Fitting a helical minibinder to a bacterial NAD(P)-binding domain

The chemical problem at this site is to cover a largely greasy surface while accommodating the polar groups scattered through it. The target, a bacterial NAD(P)-binding domain-containing protein, presents aliphatic and aromatic side chains mixed with exposed backbone and several lysines and arginines. The binder has 69 residues in three helices. All structures and changes in binding described here are computed, and none has been measured.

Target sequence: MGKTALVVGATGLIGRELVEQLLEQERYDQVWIIVRRSKRWSHPKLHEVVGFEGMDEALPHIDDVYCALGTTIAVAGSRQAFKHVDLDLPLEVARVAKRHGATRYAVVSAQGASLRSPFFYNRVKGELENGLKVFGFEHLIIARPSLLLGDREEFRLGEKAAEVVSRPLQPLLLDKLPDAAPIQALHVARALIMAAEEGQGIEVLTSGMMQRMSQ

Starting binder: DEEEEELFNLLASKVYQVADQARGSDDDGSEESRRALRRLARLIAALFHLAQFGGDDEDFEAALRIAES

Mutations are always in the binder. Each variant is compared with the baseline, the best design up to that point.

1. Binding-wise, the variant with valine in place of Ala19 and phenylalanine in place of Leu47 is predicted to be impaired. Val19, in helix 1, extends its reach from target Leu169 to Leu172. In helix 2, Phe47 trades target Val164 for Ala162 and Val165, while binder Phe8 loses target Leu157 and Lys160. The added bulk may displace the start of helix 1. The starting design remains the baseline.

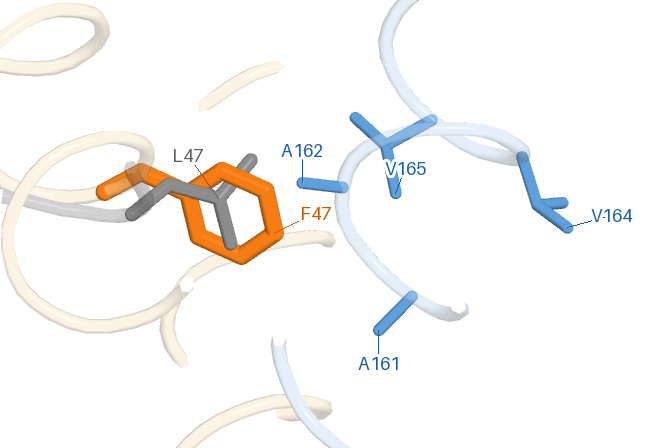
Phenylalanine in place of Leu47 near target Ala162, Val164 and Val165, with the old side chain gray, the new one orange and the target's residues blue. In every panel, a dashed line is a polar contact in that particular model; the text counts only contacts that most of the models share.

2. With arginine in place of Ile44 and asparagine in place of Phe53, the predicted verdict is strongly unfavorable. Both sit in helix 2. Arg44 gives up target Val165, reaches Leu169 and hydrogen-bonds to the Ala180 backbone. Asn53 keeps target Thr72 but loses Tyr121. Putting a charge among aliphatic groups is plausibly costly, though the lost aromatic contact could matter too.

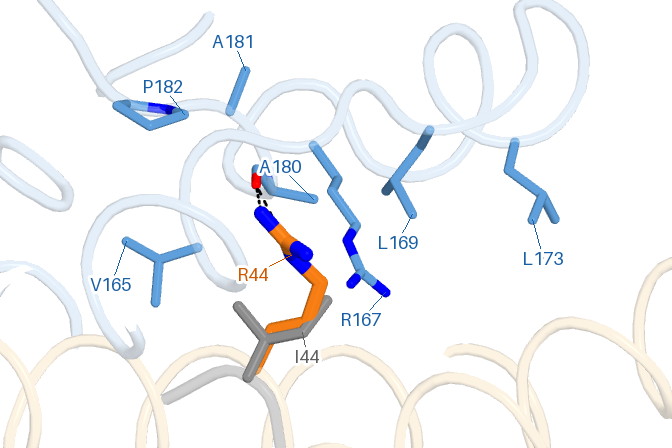
Arginine in place of Ile44, with target Val165, Leu169 and Ala180.

3. The variant with alanine in place of Leu7 and histidine in place of Phe53 is predicted to bind more avidly than the baseline. Position 7, in helix 1, has no persistent target partner either way. His53 lets go of target Thr72 but stays against Tyr121, which asparagine did not. A smaller, more polar ring may suit that spot, although the contacts do not really explain the gain. Both mutations enter the baseline.

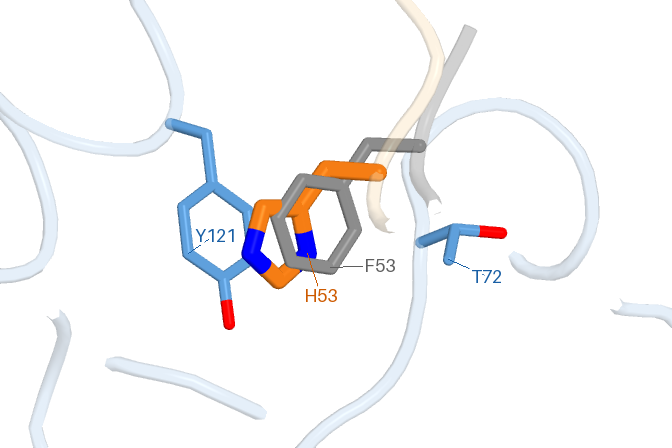
Histidine in place of Phe53, with target Thr72 and Tyr121.

4. With glutamate in place of Phe8 and tyrosine in place of Ala63, modelled binding is essentially unchanged. Phe8 lies across target Leu157, Lys160 and Ala161. Glu8 keeps Lys160, meets Gly158 and hydrogen-bonds to the backbone of Glu159 and Lys160. Tyr63, in helix 3, touches target Phe119 as alanine did. Polar bonds may compensate for lost hydrophobic cover, but neither mutation is kept.

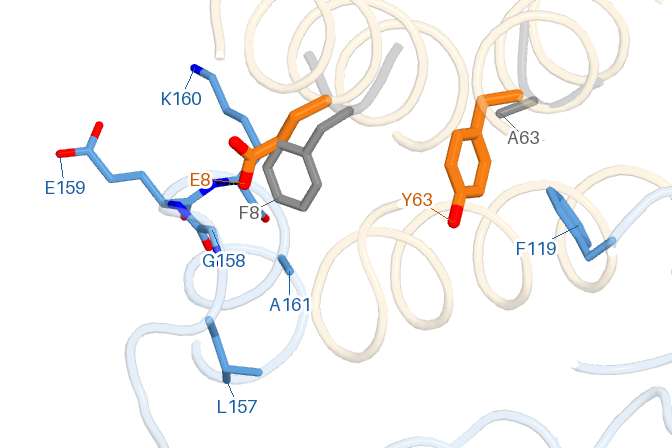
Glutamate in place of Phe8 and tyrosine in place of Ala63, with target Phe119 and Leu157 through Ala161.

5. For leucine in place of His49 and glycine in place of Ala63, the computed binding verdict is neutral. Leu49, in helix 2, holds target Phe119 and Tyr121 and adds Asn122, while binder His53 gains a hydrogen bond to Tyr121. Gly63 only grazes target Phe119, and binder Asp59 and Ala62 also lose contacts with that loop. Gains on helix 2 may offset losses on helix 3. The baseline stands.

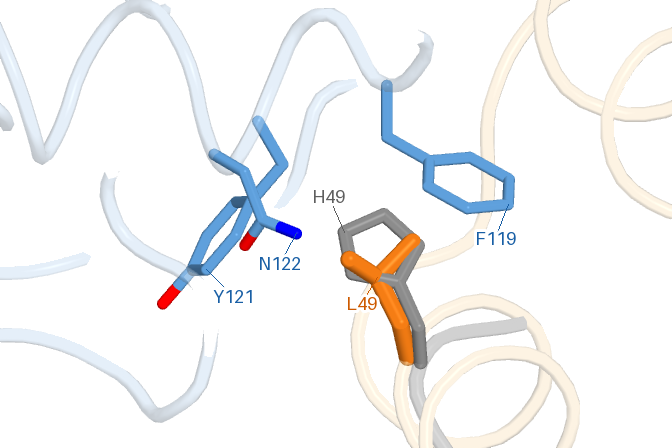
Leucine in place of His49, with target Phe119, Tyr121 and Asn122.

6. The variant with alanine in place of Leu40 and leucine in place of Phe48 is expected to bind far less avidly than the baseline. Both mutations trim the hydrophobic face of helix 2. Ala40 scarcely reaches target Leu177. Phe48 spans target Leu147, Ala161, Val165 and Pro182, whereas leucine retains only Leu147 and Val165. The likely cost is unfilled space at either position or both.

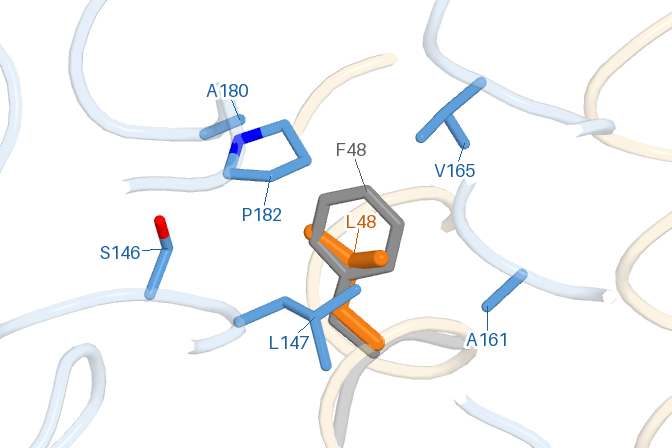
Leucine in place of Phe48, with target Leu147, Ala161, Val165 and Pro182.

7. With tyrosine in place of Val15 and isoleucine in place of Ala45, predicted binding is severely impaired. Both original residues only brush the target. Tyr15, in helix 1, now presses against target Val164, Val165 and Pro168 and hydrogen-bonds to the Val165 backbone. Ile45, in helix 2, meets target Gln111 and Gly112. However, binder Ala41, Ile44 and Leu47 lose target Leu177, Leu173 and Val164, respectively, suggesting that the larger side chains unseat helix 2.

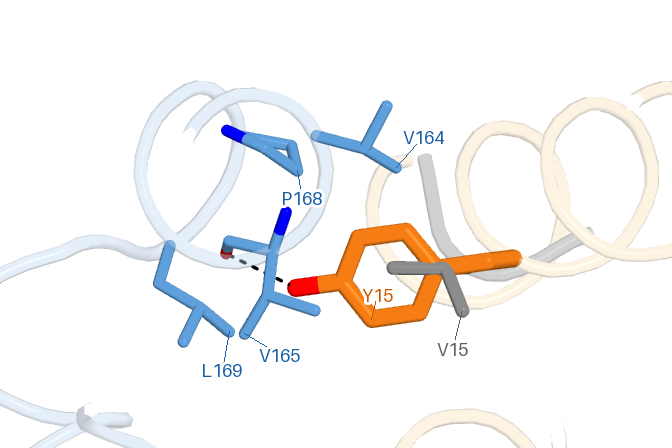
Tyrosine in place of Val15, with target Val164, Val165, Pro168 and Leu169.

8. Looking at glutamine in place of Glu4 and phenylalanine in place of His49, the predicted verdict is unfavorable. Gln4, near the start of helix 1, still touches target Leu157, and Phe49 still touches target Phe119 and Tyr121. The variant sheds a negative charge and a polar ring, but the unchanged contacts leave the decline unexplained.

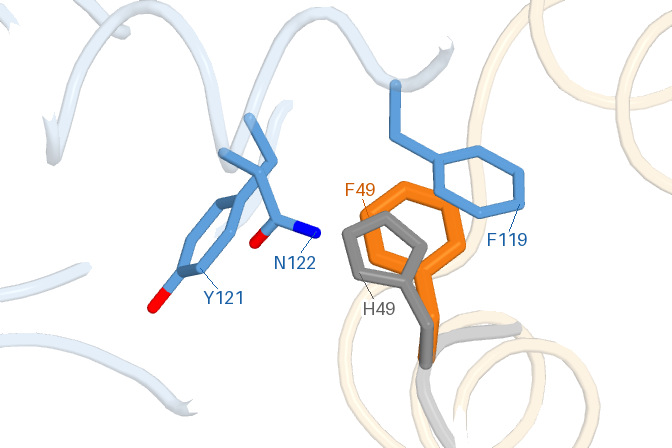
Phenylalanine in place of His49, with target Phe119, Tyr121 and Asn122.

9. The variant with glycine in place of Ala19 and valine in place of Ala22 is expected to bind more tightly than the baseline. Ala19 only skims target Leu169 and Leu172, so glycine gives up little. A turn further along helix 1, Val22 engages target Leu172 where alanine had no lasting contact, and binder Leu47 picks up target Ala161. Shifting bulk from position 19 to 22 may improve the fit, consistent with the poorer result for the variant containing Val19. This pair joins the baseline.

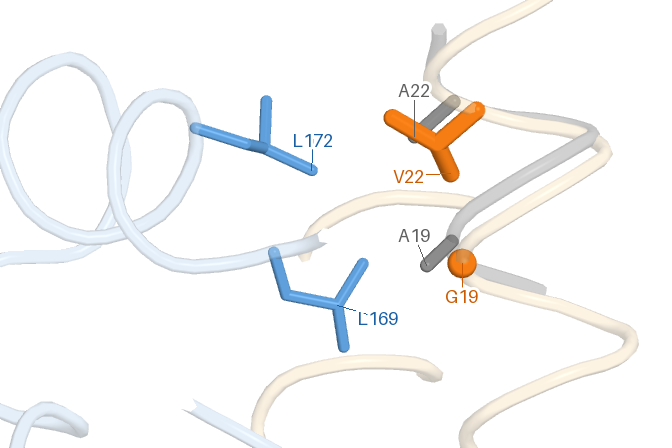
Glycine in place of Ala19 and valine in place of Ala22, with target Leu169 and Leu172.

10. With glutamate in place of Ser33 and phenylalanine in place of Leu47, computed binding is about the same. Glu33 gives a previously unengaged position in helix 2 a salt bridge to target Lys176. Phe47 keeps target Ala161 but exchanges Val164 for Val165, and binder Phe8 again loses target Leu157 and Lys160. The bridge may offset that disturbance, or the ring may fit this baseline better. Neither mutation is retained.

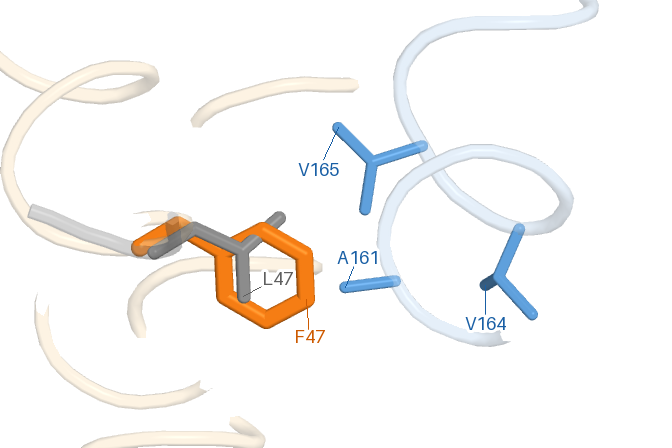
Phenylalanine in place of Leu47, with target Ala161, Val164 and Val165.

11. For tyrosine in place of Phe48 and phenylalanine in place of His49, the modelled verdict is strongly unfavorable. Tyr48 hydrogen-bonds to the backbone of target Ala180 and gains Ser146, but leaves Ala161 and Val165. Phe49 keeps histidine's partners, target Phe119 and Tyr121. The hydroxyl seems to draw ring 48 away from its hydrophobic seat, though both mutations may contribute.

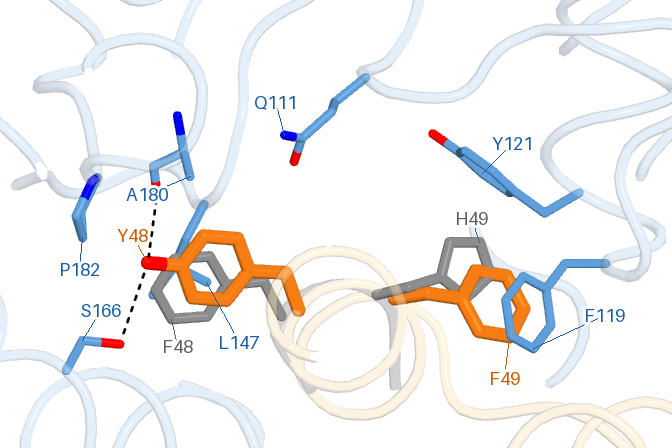
Tyrosine in place of Phe48 and phenylalanine in place of His49, with target Phe119, Tyr121, Leu147, Ala180 and Pro182.

12. The variant with glutamate in place of Ser33 and tyrosine in place of Phe48 is expected to bind less avidly than the baseline. Glu33 again pairs with target Lys176. Tyr48 bonds to the target Ala180 backbone and this time keeps Val165, but still loses Ala161. Since Glu33 also appears in a neutral variant, suspicion falls on the tyrosine, whose hydrogen bond may not repay the cost of burying a hydroxyl.

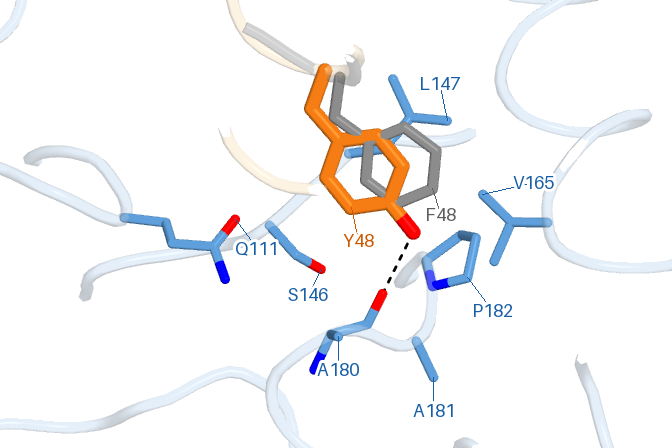
Tyrosine in place of Phe48, with target Ser146, Leu147, Val165, Ala180 and Pro182.

13. Binding-wise, glutamine in place of Glu4 with tyrosine in place of Phe48 gives an impaired prediction. Gln4 rests against target Leu157, which glutamate only grazes in this baseline. Tyr48 again gains the Ala180 hydrogen bond and loses Ala161 on the target. A decline with each different companion mutation points to tyrosine itself, and the steeper fall alongside Phe49 hints that Phe49 adds its own penalty.

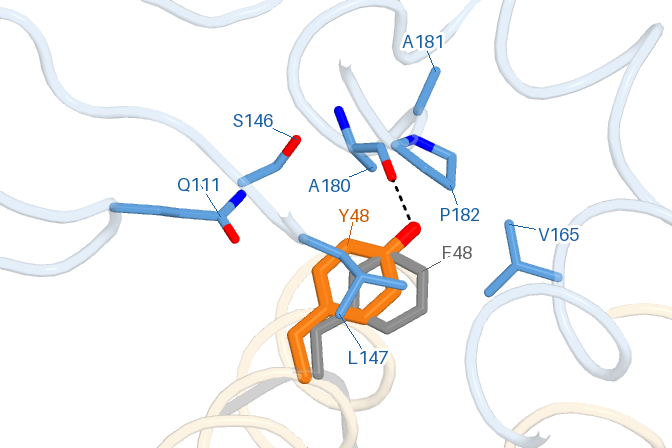
Tyrosine in place of Phe48, shown among target Gln111, Ser146, Leu147, Val165 and Ala180.

14. With isoleucine in place of His49 and tyrosine in place of Gln52, the computed verdict is strongly unfavorable. Ile49 preserves the contacts with target Phe119 and Tyr121. Gln52, late in helix 2, hydrogen-bonds to the backbone of target Ser146 and Leu148. Tyrosine forfeits those bonds, lying instead against Leu147, Phe155 and Gly158, and binder Phe48 loses target Pro182. Leaving that backbone without its amide partner is a plausible cause.

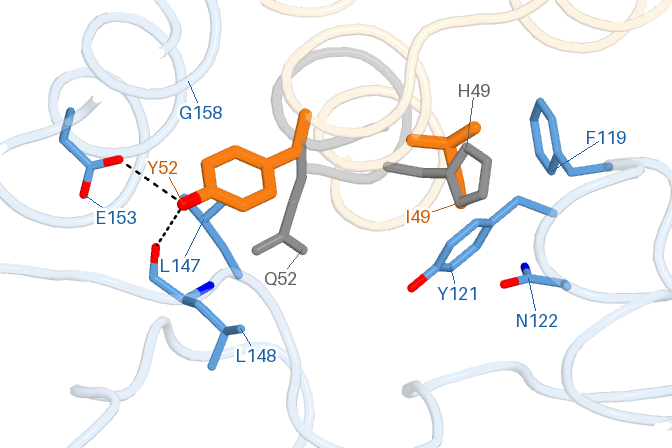
Tyrosine in place of Gln52 and isoleucine in place of His49, with target Phe119, Tyr121, Leu147, Leu148 and Gly158.

15. The variant with lysine in place of Arg23 and leucine in place of Phe48 is predicted to bind more weakly than the baseline. At the end of helix 1, Lys23 swaps arginine's packing against target Pro168 and Leu169 for a hydrogen bond to the Pro168 backbone. Leu48 keeps target Leu147, Ala161 and Val165 but again misses Pro182, suggesting that it is too small for this cavity.

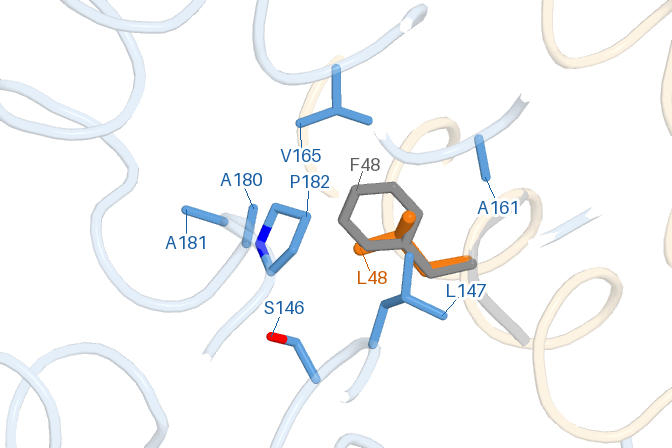
Leucine in place of Phe48, shown among target Leu147, Ala161, Val165 and Pro182.

16. With histidine in place of Tyr16 and phenylalanine in place of Gln52, predicted binding is greatly impaired. His16, in helix 1, stays on target Val164 and bonds to its backbone, but loses Pro168. Phe52 touches target Leu147, Arg152 and Phe155, yet cannot hydrogen-bond as glutamine does. Both variants with a ring at position 52 fall steeply, which implicates the lost bonds, although neither isolates that change.

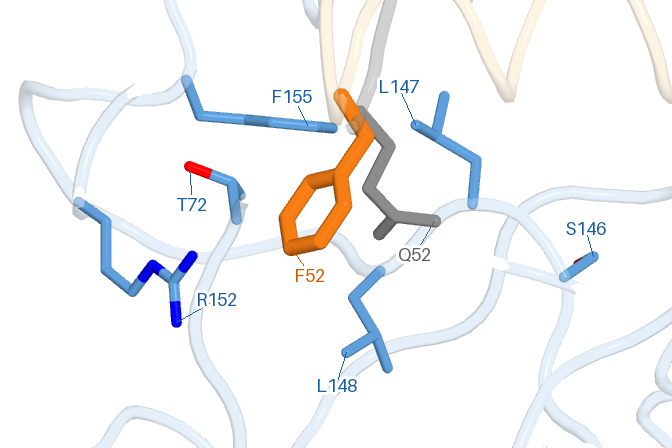
Phenylalanine in place of Gln52, with target Ser146, Leu147, Leu148, Arg152 and Phe155.

17. Looking at methionine in place of Phe8 and asparagine in place of Asp56, the predicted verdict is unfavorable. Met8 retains only target Lys160, losing Leu157 and Ala161 without the backbone bonds that glutamate supplied. In the loop after helix 2, Asn56 reduces a salt bridge with target Arg79 to a hydrogen bond, and binder Gln52 loses its bond to target Ser146. Any of these losses could contribute, and the baseline stays.

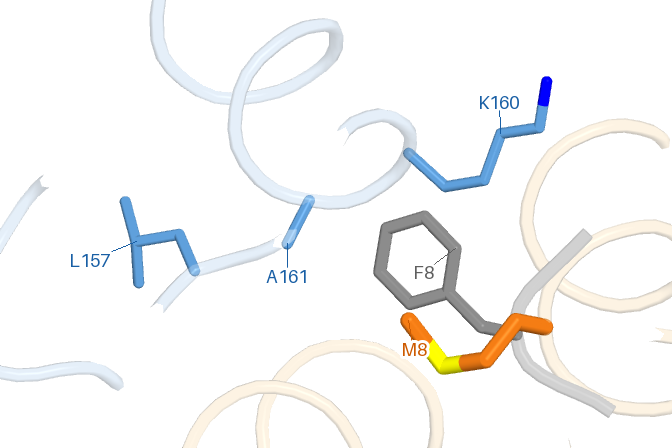
Methionine in place of Phe8, with target Leu157, Lys160 and Ala161.

The best design overall is variant 9, carrying Ala7, Gly19, Val22 and His53. Its interface is modelled with confidence, and its predicted binding is far better than that of the starting design.

Final binder: DEEEEEAFNLLASKVYQVGDQVRGSDDDGSEESRRALRRLARLIAALFHLAQHGGDDEDFEAALRIAES

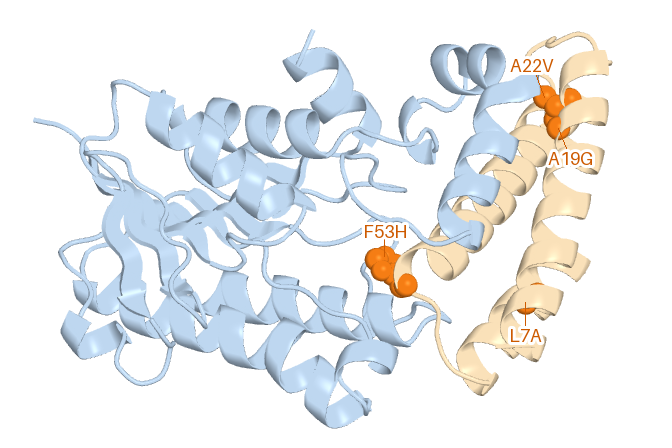
The whole final complex, with the target pale blue, the binder pale orange and the side chains that differ from the start as orange spheres.

The predictions favor a hydrophobic helix 2 with precisely placed polar groups, with the caveat that every mutation was tested in a pair. The evidence is strongest for binder Phe48, which fills the space among target Leu147, Ala161, Val165 and Pro182, and Gln52, which satisfies the backbone of target Ser146 and Leu148. Binder Leu40 and Ile44 provide aliphatic cover for target Leu177, Val165 and Leu173, and histidines at 49 and 53 suit target Tyr121.

Along helix 1, the favored design sets Phe8 against target Leu157, Tyr16 against target Pro168, and a minimal residue at 19 beside a valine at 22 that reaches target Leu172. At the rim, binder Asp27 pairs with target Lys176, and binder Asp56 and Glu58 with target Arg79.

The predictions argue against leucine or tyrosine at binder position 48 and aromatic rings at 52, and more tentatively against arginine at 44, phenylalanine at 49 and extra bulk at 15 and 45. New contacts seldom appear to pay when they displace existing packing or backbone hydrogen bonds.